# Design review: a minibinder against a GreA/GreB C-terminal domain protein

The target was the transcription elongation factor GreA/GreB C-terminal domain-containing protein from Spongiibacteraceae.

Target sequence: MPINNADDIVVKKSDYKRISQLIITSSLDIRDCLENEMARATVYDDDVYPEDAVCLNSIVDFVDVTTEVKGRVMIVLPVDANVKEMKVSVLSPLGVALIGLRKNATINWIMPGSRVAEIKVVDVSHPNVHVGA

Starting binder sequence: SNIFNFSEEEFKELVQMFKERGKEEGTDGLEALIFFLYFLGASDEQYERLMKVAKRLKKKLKNGEISEEEEEEEFAKEAVKIFQ

Computed backbone of the complex, before any changes:
Amino acid sequence: MPINNADDIVVKKSDYKRISQLIITSSLDIRDCLENEMARATVYDDDVYPEDAVCLNSIVDFVDVTTEVKGRVMIVLPVDANVKEMKVSVLSPLGVALIGLRKNATINWIMPGSRVAEIKVVDVSHPNVHVGA
Amino acid sequence: SNIFNFSEEEFKELVQMFKERGKEEGTDGLEALIFFLYFLGASDEQYERLMKVAKRLKKKLKNGEISEEEEEEEFAKEAVKIFQ
């Protein structure tokens, strides 16, 4: 399970509305963790949201600092989740842990046997952000 | 609902993908897959069972008792049982 960081997450306003609705309708235990993070989030209007922050439909490159194992996932709404395409629900433990983090942020994760893994966000990209350029 | 309701073939494909990444990175691909499944919501018990399977199969592979393909197939079979 991910451990709450002291740093506030940064959330896009449109995502805040969508995620808040998901929390209301969710019965998952992870809901309380995500609800607490959302309560202390810094909310940005969509047009000024930081480009290096994880939002819905972001592609996130991350690394386990201890093992150096790398991961690449897209954070999506539950309806769009597909493990084979590496699209993970924002309500999954991984999705909850990554949403609203910035590039170079780290999170700690309690593994079985009370081991602690450290996961670092290495890069964030946003498909379809560049169409107007 | 159970997001890990994959067929044996689907698990085998995941094993192959993570093993390929592990060769490129110098890391253990089966353990990386098990960590990924845990990050997606596998229980502590499911994680521990998968790690025991991986440890057993890696020992057999090292001893020449099974091939890499047999490791992939057997891990996939056990994963289906664990997530049923």

Every structure and binding outcome here was computed, and none was measured.

## The aromatic residues facing target Met111 and Pro112

When p.Tyr38Lys was introduced into the binder, predicted binding weakened greatly. Tyr38, in helix 2, had rested against target Met111 and Pro112, whereas the lysine variant could not be placed reliably on the target. A flexible, charged chain was probably a poor replacement for a ring on this nonpolar patch.

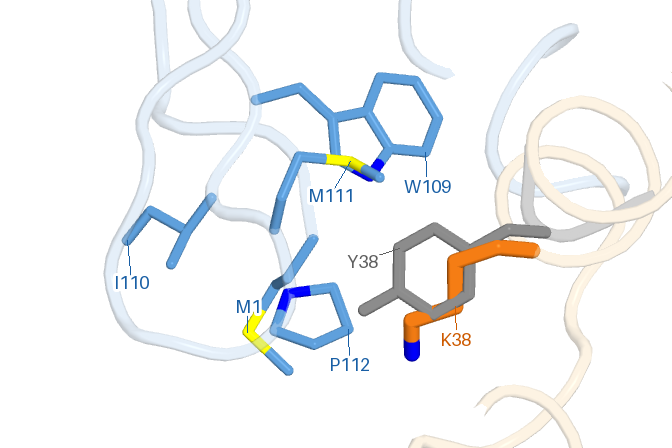
The p.Tyr38Lys site, with the old side chain in gray, the new one in orange, and target Met1, Trp109, Ile110, Met111 and Pro112 in blue. Throughout, dashed lines are the polar contacts of just the one model drawn; the text follows the consensus of the predictions, so the two can differ.

For p.Tyr47Ile, the computed verdict was a loss. Tyr47, in helix 3, had covered target Met111 and Pro112, but isoleucine reached only the proline, suggesting that the ring's length mattered. Binder Glu48 also lost contact with that proline, and a new hydrogen bond from binder Tyr38 to the backbone of target Met1 did not compensate.

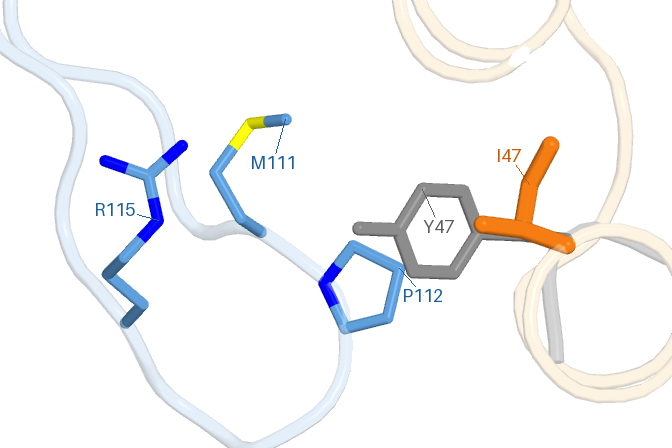
The p.Tyr47Ile site beside target Met111, Pro112 and Arg115.

## The strand at target Lys70, and positions outside the interface

Carrying p.Glu25Gln, the binder was predicted to bind better than the starting design, and it became the running best. This helix 1 residue still lay against target Lys70 and now also hydrogen-bonded to its backbone, while binder Leu14 gained contact with target Val83. Unlike a carboxylate, an amide can donate a hydrogen bond, which may explain the gain.

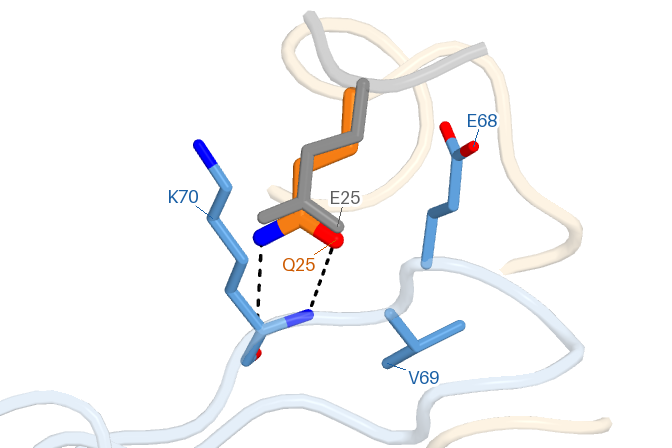
The p.Glu25Gln site beside target Glu68, Val69 and Lys70.

With p.Leu61Tyr introduced, modelled binding stayed about the same. Neither residue at this helix 3 position made a lasting contact with the target, and the substitution was not kept.

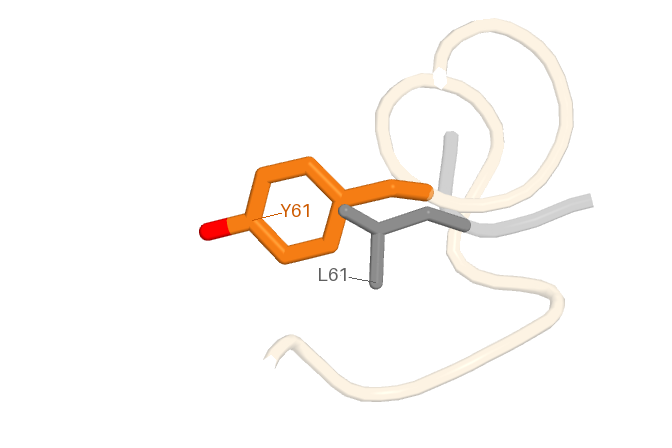
The p.Leu61Tyr site, with no target residue near enough to draw.

The pair p.Gln25Asp and p.Glu71Met was computed to be a large loss. Binder Asp25 still touched target Lys70 but lacked the hydrogen bond to its backbone, as might be expected of a shorter side chain with no donor. Position 71, in helix 4, had no stable target contact before or after, and binder Phe36 gained one with target Val83. Neither substitution was tested alone, so the loss could not be apportioned.

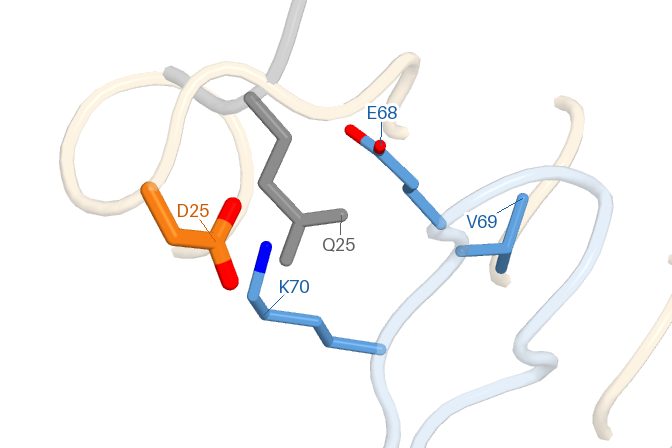
The p.Gln25Asp site beside target Glu68, Val69 and Lys70.

## The turn between helices 2 and 3

Carrying p.Gly41Ile, the binder was impaired in predicted binding relative to the running best. Like glycine, isoleucine in this loop only grazed target Pro93. Elsewhere, binder Ser1 formed a backbone-to-backbone hydrogen bond with target Ala81, and binder Ile3 and Phe6 met target Val83 and Lys84, respectively. However, binder Phe36 lost target Val73, so the extra N-terminal contacts may have accompanied a poorer central fit.

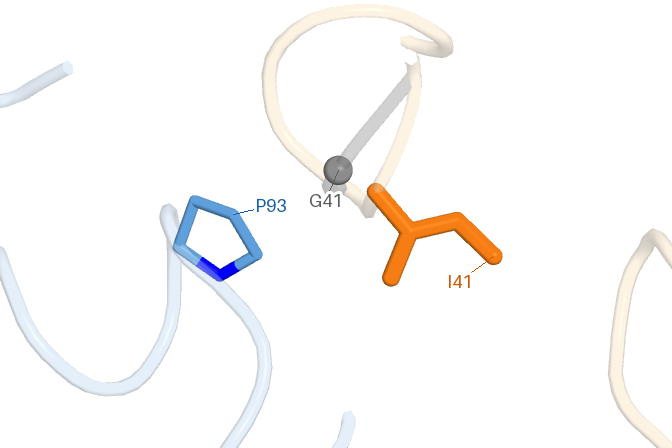
The p.Gly41Ile site beside target Pro93.

Introducing p.Asp44Leu weakened modelled binding. Both side chains at this helix 3 position lay against target Pro112, so the contacts did not explain the result. Aspartate often stabilizes the start of a helix, a role leucine may have failed to fill.

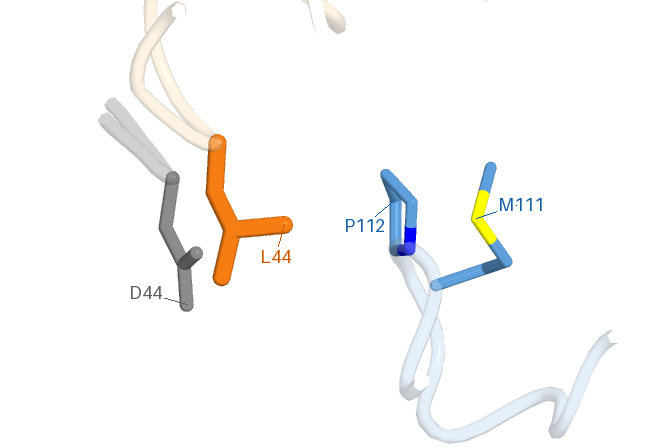
The p.Asp44Leu site beside target Met111 and Pro112.

For p.Gly41Val, the predicted verdict was a loss. The faint contact with target Pro93 disappeared, as did the hydrogen bond from binder Gln25 to the backbone of target Lys70. Valine and isoleucine both branch close to the backbone, and their results suggested that this turn needed a conformation more accessible to glycine.

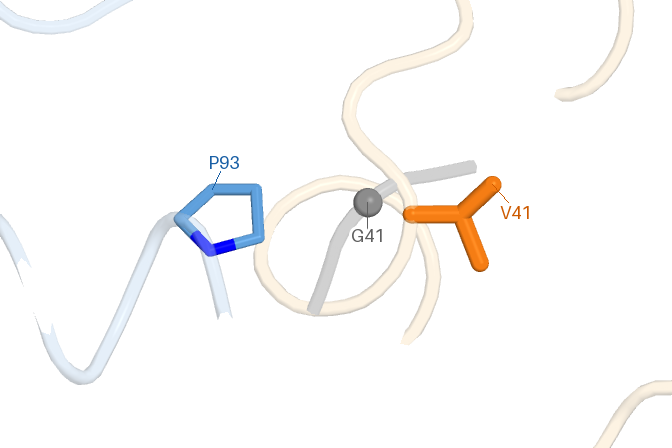
The p.Gly41Val site beside target Pro93.

## Helices 1 and 2 and the surface around target Met86

With p.Met17Tyr and p.Arg21Val together, the binder was predicted to bind less well than the running best. In helix 1, Met17 had brushed target Lys84 and Met86, and binder Arg21 had brushed the latter. Tyrosine kept only the light touch on that methionine, and valine made no lasting contact. Binder Phe36 and Phe39 gained target Val83 and Met111, respectively, without rescuing the variant. The effects of the two substitutions could not be separated.

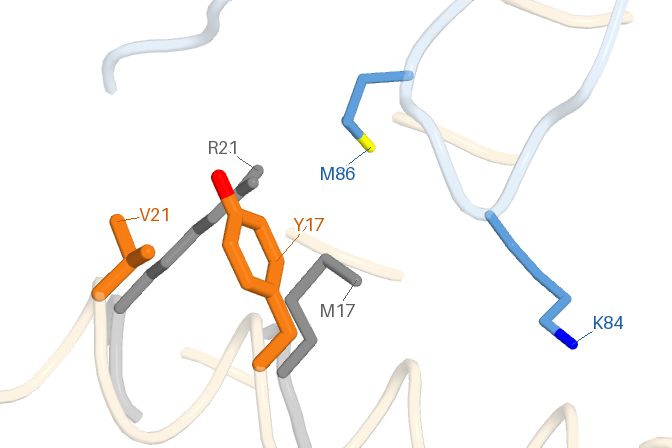
The p.Met17Tyr and p.Arg21Val sites beside target Lys84 and Met86.

When p.Phe11Trp was introduced, predicted binding improved, and the substitution was carried forward with p.Glu25Gln. Neither ring at this helix 1 position engaged the target consistently, but binder Phe39 gained contact with target Met111. The benefit was presumably indirect, perhaps because the larger ring adjusted the packing of the binder's helices.

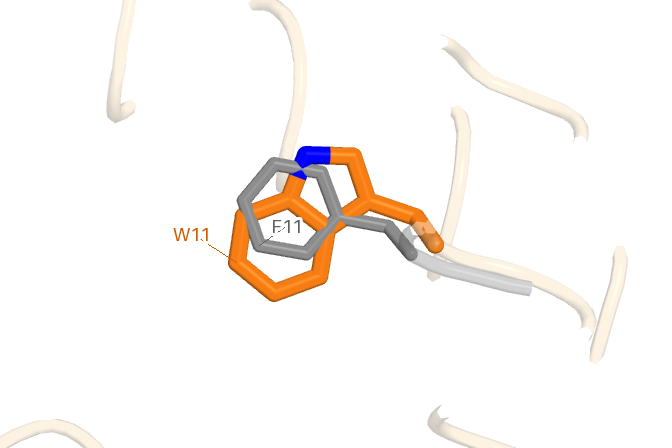
The p.Phe11Trp site, with no target residue near enough to draw.

For p.Phe35Met with p.Phe36Leu, the computed verdict was a gain, and both joined the running best. In helix 2, position 35 exchanged target Met111 for Phe62 and Val69, while position 36 kept target Met86 but released Val73 and Val88. Binder Arg21 settled against target Met86, near the like-charged target Arg72. Binder Gln25 gave up its earlier contacts with target Lys70 and bonded to it through its own backbone, and binder Thr27 left target Val69. The less bulky hydrophobic pair may have let the helix seat better, although neither substitution could be credited alone.

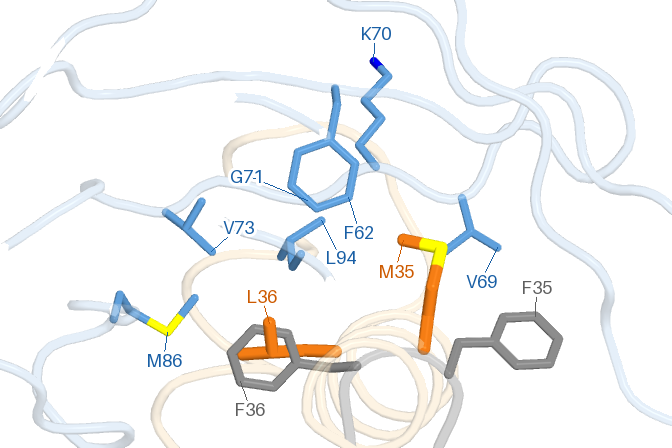
The p.Phe35Met and p.Phe36Leu sites among target residues including Phe62, Val69, Val73 and Met86.

## Helix 2, between target Trp109 and Lys70

Carrying p.Tyr38Arg, the binder was severely impaired in modelled binding. In the running best, Tyr38 lay against target Trp109, Met111 and Pro112 and hydrogen-bonded to the backbone of target Ile110. Arginine retained only the methionine contact, and binder Gln25 and Thr27 lost their hydrogen bonds with target Lys70. Together with the lysine variant, this suggested that a long, positive side chain could not replace the aromatic ring.

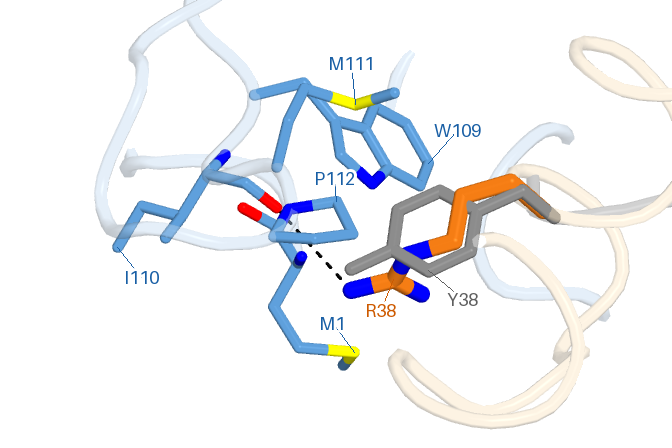
The p.Tyr38Arg site beside target Met1, Trp109, Ile110, Met111 and Pro112.

Introducing p.Ile34Phe sharply weakened predicted binding. Neither residue held a target contact, yet binder Arg21 lost its contacts with target Arg72 and Met86, and the backbone of binder Gln25 lost its bond to target Lys70. The larger ring may have disturbed the binder's own packing and displaced helix 1.

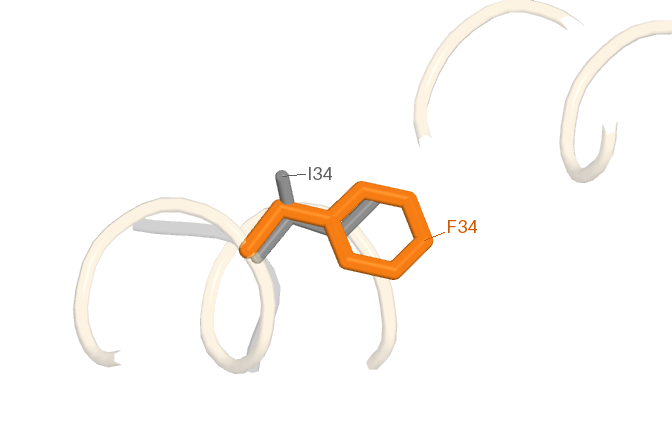
The p.Ile34Phe site, with no target residue near enough to draw.

## Target Val69 to Arg72, and the Pro112 flank

The predicted verdict on p.Arg21Met was a loss. Binder Arg21 had lain against target Arg72 and Met86, whereas methionine only skimmed the latter, although binder Gln25 regained packing against target Lys70. Any relief from removing the like charge was apparently outweighed by the lost contact.

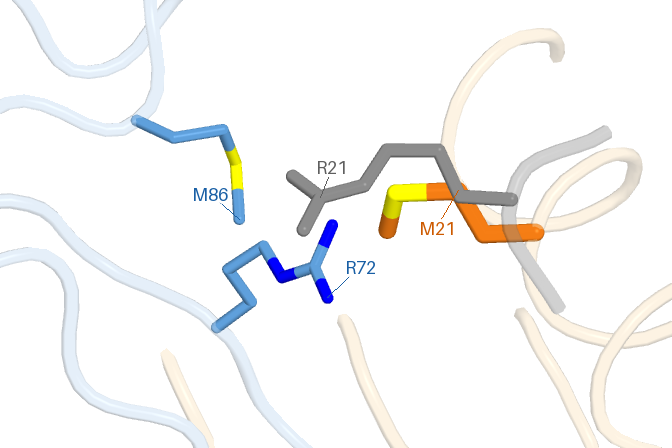
The p.Arg21Met site beside target Arg72 and Met86.

Carrying p.Ala32Leu and p.Tyr47Gln, the binder was expected to bind far less well than the running best. In helix 2, leucine pressed against target Val69 and Lys70, which alanine had scarcely reached. Binder Gln47 kept target Pro112 but lost Met111, as isoleucine had. Binder Met17 left target Met86, binder Arg21 moved away from the charge of target Arg72, and binder Gln25 lost its backbone bond to target Lys70. Crowding at position 32, the missing ring at 47, or both could have been responsible.

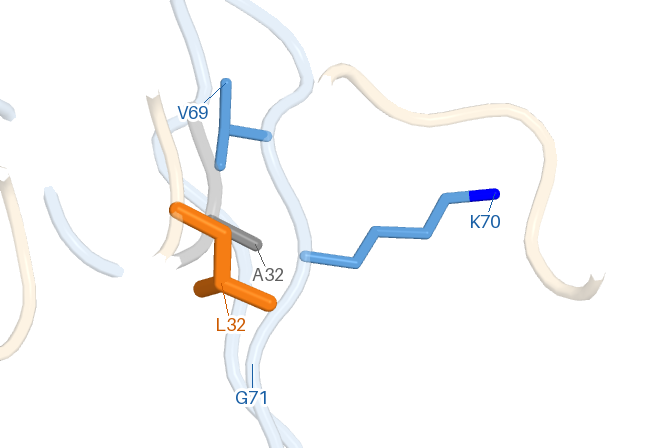
The p.Ala32Leu site beside target Val69, Lys70 and Gly71.

When p.Arg21Ser was introduced, computed binding weakened. Serine kept neither of arginine's contacts with target Arg72 and Met86. As with methionine, and valine in the paired variant, insufficient reach was a plausible cause.

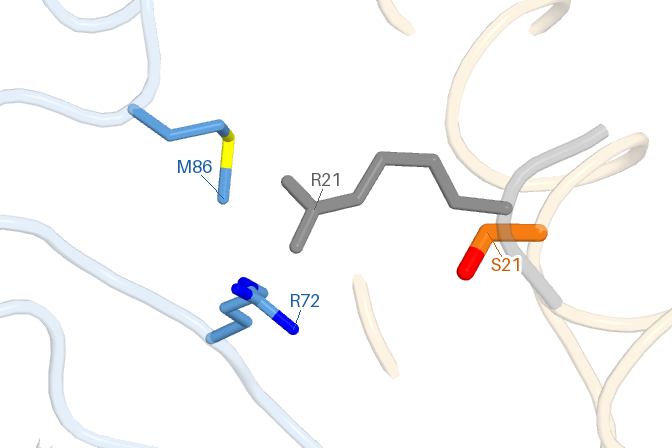
The p.Arg21Ser site beside target Arg72 and Met86.

## The whole interface

The overall best design carried p.Phe11Trp, p.Glu25Gln, p.Phe35Met and p.Phe36Leu. It was predicted to bind far better than the starting design, with a confidently modelled interface.

Final binder sequence: SNIFNFSEEEWKELVQMFKERGKEQGTDGLEALIMLLYFLGASDEQYERLMKVAKRLKKKLKNGEISEEEEEEEFAKEAVKIFQ

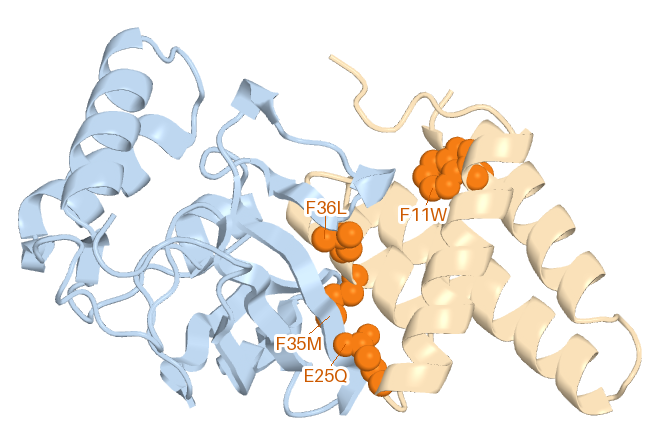
The final complex, with the target in pale blue, the binder in pale orange and the side chains changed from the start as orange spheres.

The predictions favored tyrosines at binder positions 38 and 47, covering target Met111 and Pro112. Binder Phe39, which was never varied, contacted target Phe62, Leu94, Trp109 and Ile119 and shared a backbone hydrogen bond with the leucine. Beside it, methionine and leucine together were preferred to phenylalanines at positions 35 and 36, facing target Phe62, Val69 and Met86.

In helix 1, the models favored tryptophan at 11 as indirect support and a long arginine at 21, despite the nearby target Arg72. Neutral glutamine was preferred at 25, although its final hydrogen bond to target Lys70 used its backbone.

The predictions argued against positive side chains at binder position 38, branched residues in place of Gly41, leucine at 44, phenylalanine at 34, and shorter replacements at 21 or 47.